Side-chain requirements of a minibinder for a Megaviridae protein

A surface that sets hydrophobic side chains beside charged ones poses a double problem: a binder must cover the former without burying the latter away from water or a polar partner. The helical site considered here has this mixed character. It belongs to a nucleotide modification associated domain-containing protein from a Megaviridae environmental sample, and its partner is a 71-residue minibinder. All structures and binding outcomes described here are computed, not measured.

Target sequence: MTNNTNNTDKRVEQMMKVQHEGLELFKKKNMDYGDAFATYGAIGVLVRIGDKILRLQSITKNSLTLVNSESIRDTLIDLHNYSAMAIMLLDESIEENYPHAPPPSPLSDTTPELA

Starting binder sequence: SNNPTAEQLMSMKDEIYAFARQAKKENGSVSYDELADKAKKLAKEKGYPDPVLAFFKPLIKDYLKYSELDQ

A model of the two together, with the target as the first chain:
Amino acid sequence: MTNNTNNTDKRVEQMMKVQHEGLELFKKKNMDYGDAFATYGAIGVLVRIGDKILRLQSITKNSLTLVNSESIRDTLIDLHNYSAMAIMLLDESIEENYPHAPPPSPLSDTTPELA
Amino acid sequence: SNNPTAEQLMSMKDEIYAFARQAKKENGSVSYDELADKAKKLAKEKGYPDPVLAFFKPLIKDYLKYSELDQ
Repeated sequence: MTNNTNNTDKRVEQMMKVQHEGLELFKKKNMDYGDAFATYGAIGVLVRIGDKILRLQSITKNSLTLVNSESIRDTLIDLHNYSAMAIMLLDESIEENYPHAPPPSPLSDTTPELA
Repeated sequence: SNNPTAEQLMSMKDEIYAFARQAKKENGSVSYDELADKAKKLAKEKGYPDPVLAFFKPLIKDYLKYSELDQ
């Protein structure tokens, strides 16, 4: 029987590695573009997310290959960051418009939103 | 009314990409400056706010980057 703690530690390390790569890319793009992602708030970020999804659909239309896997990975890192950035902008908007709103409820095992 | 809707931003993106495809067909290539000028002209024609080019700059650069990789 596989030790569940060992599998959990492996997945956390994998997630942390991807998140660290995302953070470094965010820093670089922030130096290049400043607050361009925030120009139209979270809605503008959703437009960027949609563009990246369309690109993934185009890249994988025929098949996944070694040549296109780097482009898929780059696009997925962008999507990871855009999701975080949309949350950042939503949190700012809620704080500005509803400064006394209760904080969002923590996630629970019985009602997962995203893994 | 000052900010474009998501639908308006997507429509403008589609027009920029269509212009890029036509320019590649006619001239073999298209540059960042050509696409940035197209975005700026479209923003003026549609009456969108001045920051629209800053919004499209990363999308244009990504489009050009991936067009080179996919050749």

In the starting model, the binder's N-terminal loop and first helix lie against target Y40, V47 and D51. Its third helix runs past target Y33, T39, Y40, G44 and R48 and reaches K52 and R55. Substitutions always refer to the binder, and each candidate is made from and compared with the incumbent, the best design so far.

The first candidate is A6Y+A54T+L69E. Binder A6, in the first helix, grazes target I43 and V47; in the third helix, A54 grazes target A36 and R48, and L69 has no steady partner. The combination is predicted to be strongly beneficial and becomes the incumbent. Y6 now packs against target I43, L46 and V47, T54 rests on target A36, and E69 forms a salt bridge with target R55. Better hydrophobic coverage and charge pairing may both contribute.

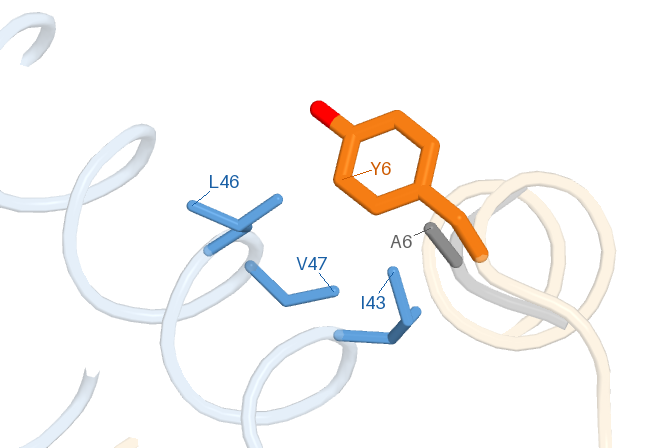
A6Y beside target I43, L46 and V47, with the old side chain in gray, the new in orange and target residues in blue. The close-ups each come from a single predicted structure, whose polar contacts are dashed; the text counts only contacts that most of the models share.

Y6V+D62E changes that tyrosine and a third-helix aspartate that pairs with target K52 near the like charge of target D78. The predicted effect is strongly deleterious. E62 keeps both relationships, but V6 falls short of target V47, and binder D70 loses its salt bridge to target R55. Reduced hydrophobic coverage is plausible, although the longer acid may share the blame.

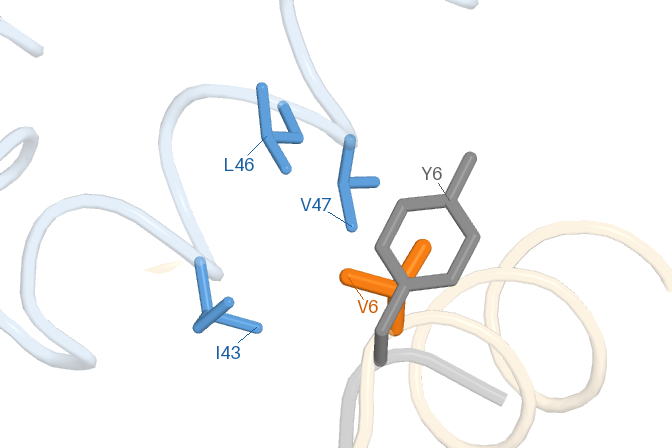
Y6V with target I43, L46 and V47.

In F55Y+Y66N, binder F55 starts against target T39, Y40, G44, V47 and R48, while Y66 hydrogen-bonds to target K52 and packs on R55. This pair is predicted to be beneficial and is carried forward. Y55 gives up target V47 but gains a hydrogen bond to the backbone of G44, and N66 retains only the contact with target R55. The added hydroxyl may help by anchoring the ring, though its effect is not isolated.

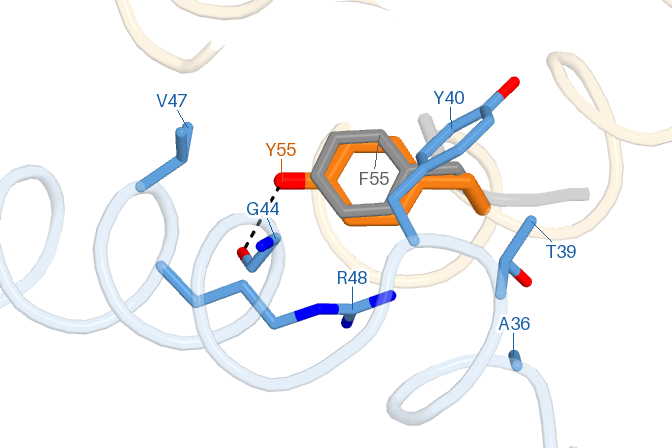
F55Y with target T39, Y40, G44, V47 and R48.

D62Q, tested alone, neutralizes the residue between target K52 and D78. It is predicted to be deleterious. The glutamine only brushes target K29, K52 and D78, suggesting that the salt bridge is worth more than relief from the nearby negative charge.

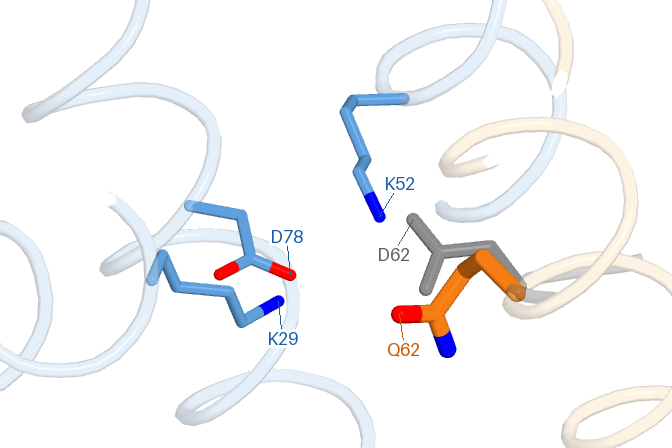
D62Q with target K29, K52 and D78.

Y6L+Y55F replaces the tyrosine covering target I43, L46 and V47 and the one bonded to target G44. The prediction is deleterious. L6, like valine, misses target V47; F55 regains that residue but cannot bond to G44. Binder V52 also loses its backbone hydrogen bond to target Y40. Either tyrosine, or both, could account for the difference.

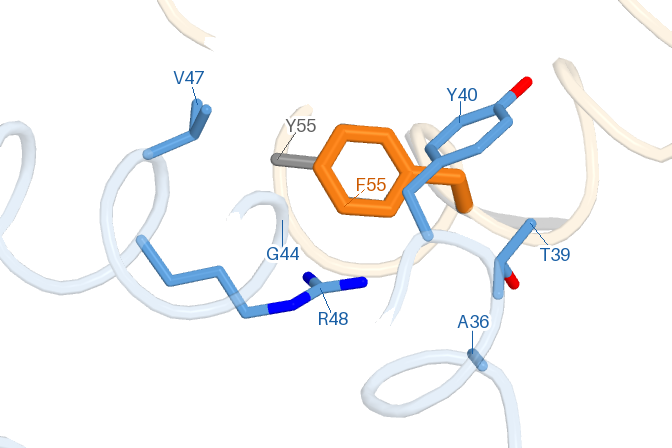
Y55F with target T39, Y40, G44, V47 and R48.

M10Q+Y55R alters a first-helix methionine resting on target V47, together with the ring against target T39, Y40, G44 and R48. A strongly deleterious effect is predicted. Q10 still touches target V47 and the arginine still bonds to G44, but its charge now lies close to target R48. Repulsion and a polar amide on a hydrophobic surface probably outweigh new salt bridges elsewhere.

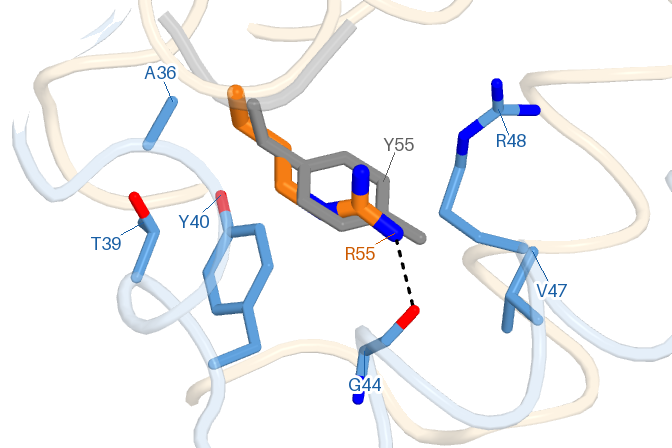
Y55R with target T39, Y40, G44 and R48.

P58A+N66R+E69Y lies wholly in the third helix, where P58 contacts target Y33, A36 and R48, and both N66 and E69 meet target R55. The candidate is predicted to be strongly deleterious. No reliable binding arrangement emerges, so contacts cannot explain the result. Adding a cation while removing an anion near target R55 is one possible cause.

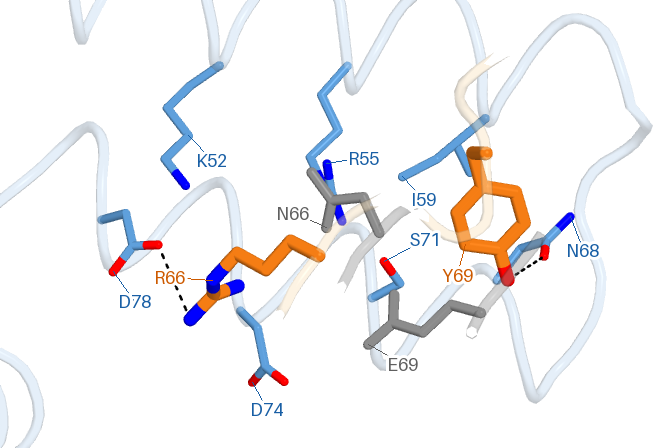
N66R and E69Y with target residues including K52, R55 and D74.

L9I+K13Q concerns the first helix, where L9 packs on target Y40 and V47, and K13 touches target V47 and pairs with D51. Here the predicted effect is neutral, and the incumbent stays. I9 keeps the same partners, while Q13 hydrogen-bonds to target D51. Position 13 therefore seems not to need a positive charge.

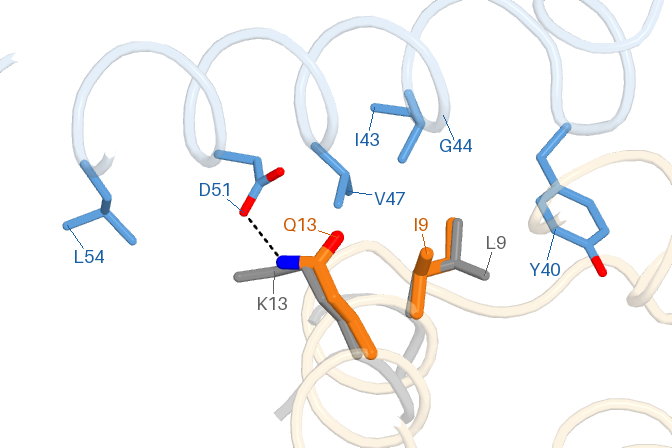
L9I and K13Q with target Y40, V47 and D51.

P4K+Y55G exchanges a loop proline lying on target Y40 and the tyrosine over target G44. It is predicted to be deleterious. K4 maintains its contact, but G55 scarcely reaches target A36, T39 and Y40, and binder N3 comes away from Y40. Losing the ring probably leaves this surface poorly filled.

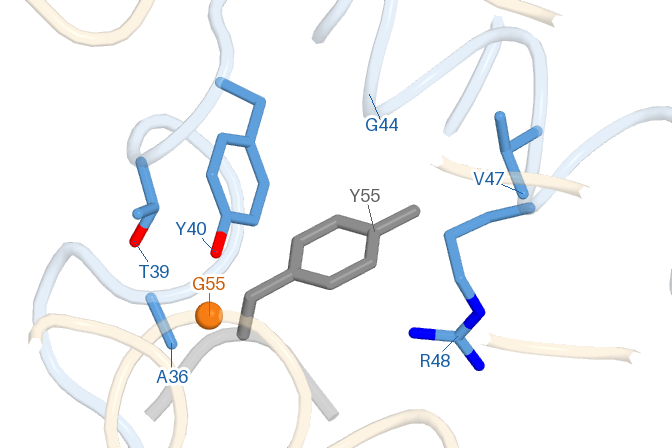
Y55G with target A36, T39, Y40 and G44.

In V52A+L59K, the original valine makes a backbone hydrogen bond to target Y40, and the leucine lies on target R48 and D51. The computed outcome is strongly deleterious. A52 has no lasting contact. K59 gains a salt bridge to target D51, but binder Y17 loses its hydrogen bond to that residue and D62 separates from target K52. The lysine may disrupt existing polar pairs more than it adds to them.

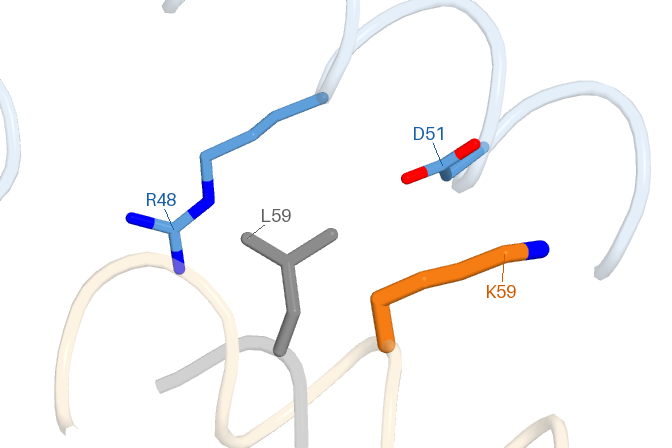
L59K with target R48 and D51.

L9F+N66W enlarges the residue on target Y40 and V47 and the one on target R55. These substitutions are predicted to be deleterious together. F9 has the same partners as leucine, and W66 spreads across target D51, K52 and R55. The contacts offer no clear explanation, though covering charged groups with a large ring may carry a desolvation cost.

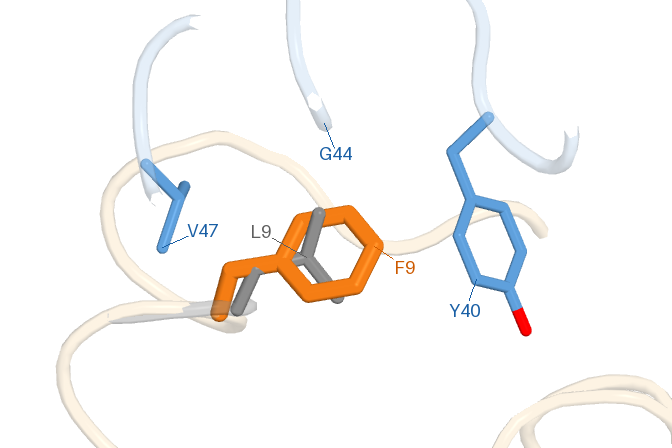
L9F with target Y40, G44 and V47.

D70Y changes only the aspartate near the binder's C terminus that pairs with target R55. This too is predicted to be deleterious. The tyrosine packs against the arginine, but apparently cannot compensate for the lost salt bridge.

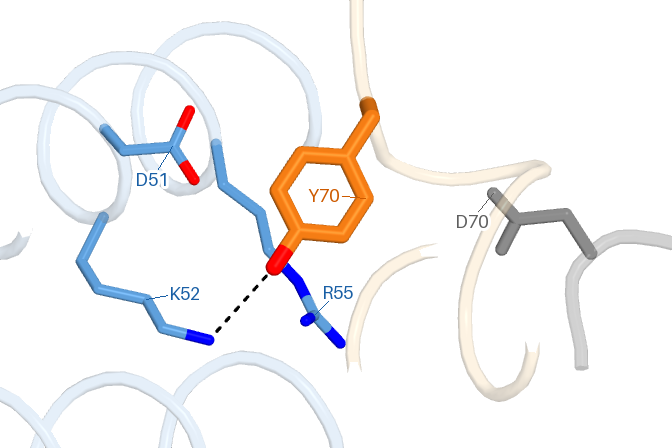
D70Y with target D51, K52 and R55, the old binder laid onto the new pose.

K13M+K61H replaces the lysine beside target V47 and D51 and a third-helix lysine that skims target Y33. The prediction is beneficial, making this the incumbent. M13 packs on target D51 without a salt bridge, while H61 both packs against and hydrogen-bonds to target Y33. That closer engagement may explain the gain, but the methionine could also contribute.

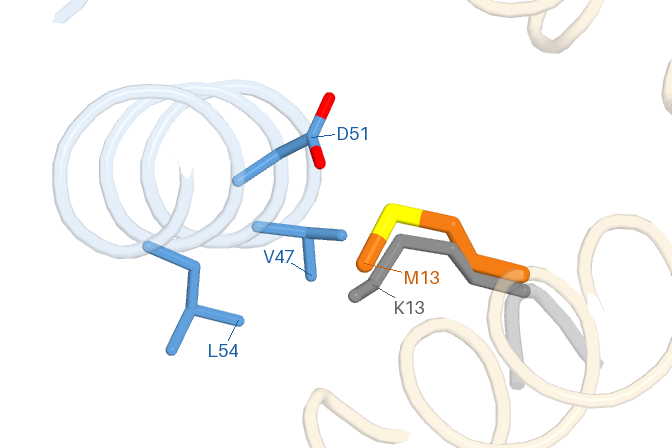
K13M with target V47, D51 and L54.

L59F acts on a leucine that now contacts only target R48. On its own it is predicted to be beneficial, and it is retained. The phenylalanine spans target V47, R48 and D51. Target R48 loses its contacts with binder Y55 and P58 but gains a salt bridge to D62, so both wider packing and this rearrangement may matter.

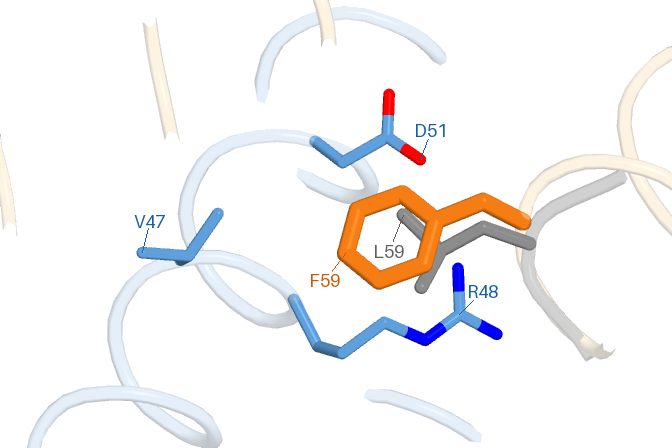
L59F with target V47, R48 and D51.

L9R+P58D+D70F changes the leucine on target Y40 and V47, the proline on target Y33 and A36, and the aspartate paired with target R55. The result is predicted to be strongly deleterious, and the binder cannot be placed with confidence. Two packing residues become charged and a salt-bridging acid is removed, any of which could be responsible.

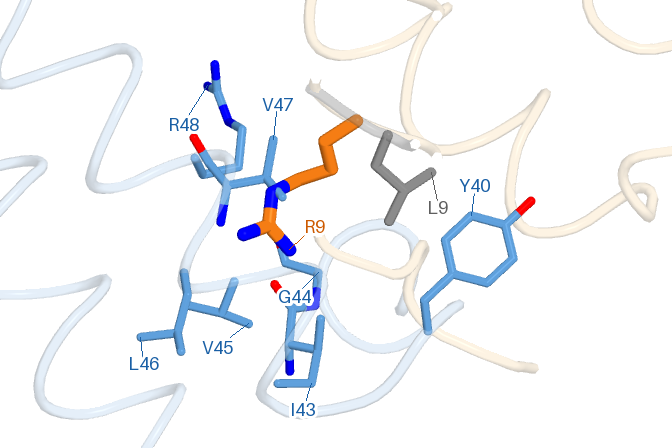
L9R with target Y40, I43, G44 and V47, the variant laid onto the earlier design's pose.

Y17H+F59L alters a first-helix tyrosine that packs on and hydrogen-bonds to target D51, and the ring spanning target V47, R48 and D51. A deleterious effect is predicted. H17 hardly reaches target D51, L59 touches only target R48, and binder D62 loses its bridge to that arginine. The reversal at position 59 agrees with the preceding single substitution there, leaving the histidine's own effect uncertain.

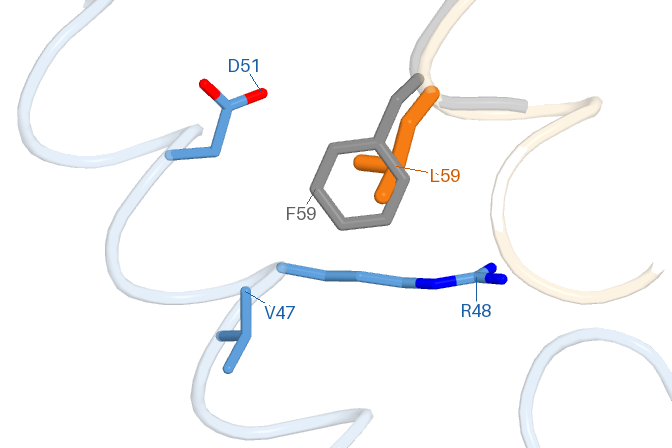
F59L with target V47, R48 and D51.

P51K+V52I changes adjacent third-helix residues, one packed on target T39 and the other bonded through its backbone to target Y40. The pair is predicted to be beneficial and is adopted. K51 contacts both target residues, and I52 adds packing on Y40 while preserving the hydrogen bond. The longer side chains probably enclose the target's ring more fully.

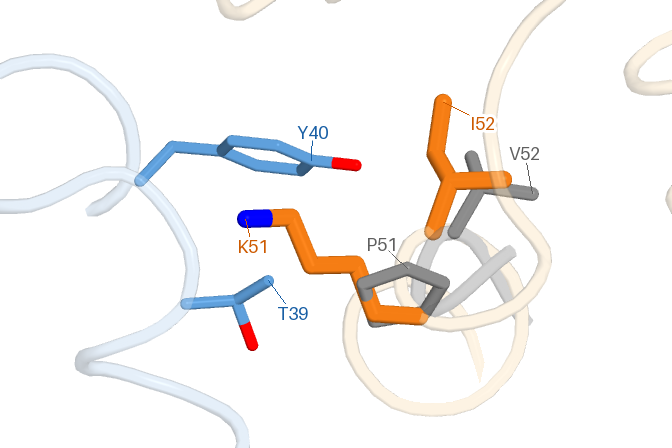
P51K and V52I with target T39 and Y40.

This candidate is the best overall, with a confidently modelled interface and a large predicted improvement over the start. It carries A6Y+K13M+P51K+V52I+A54T+F55Y+L59F+K61H+Y66N+L69E.

Final binder sequence: SNNPTYEQLMSMMDEIYAFARQAKKENGSVSYDELADKAKKLAKEKGYPDKILTYFKPFIHDYLKNSEEDQ

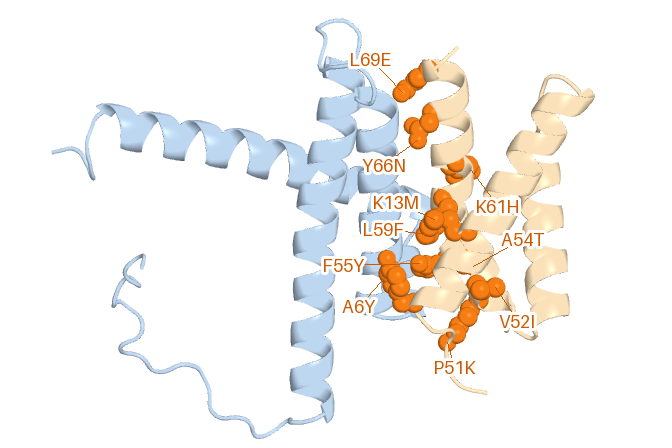
The final complex, with the target in pale blue, the binder in pale orange and side chains that differ from the start as orange spheres.

The predictions favor broad coverage of target Y40, I43, L46 and V47, with tyrosine at binder position 6 and aliphatic residues at 9, 10 and 52. They also favor tyrosine at 55 for the backbone of target G44, phenylalanine at 59 across target V47, R48 and D51, and hydrogen bonds from Y17 to target D51 and H61 to target Y33. The basic side of the site is best matched by acids, with binder D62 facing target R48 and K52, and E69 and D70 facing target R55. Only the preferences at 59, 62 and 70 rest on single substitutions; the others are inferred from combinations. The changes to avoid, on these predictions, are removing those acids, shrinking the aromatic residues at 6, 55 and 59, and introducing charge at packing positions 9, 55, 58 and 59, especially a cation beside target R48.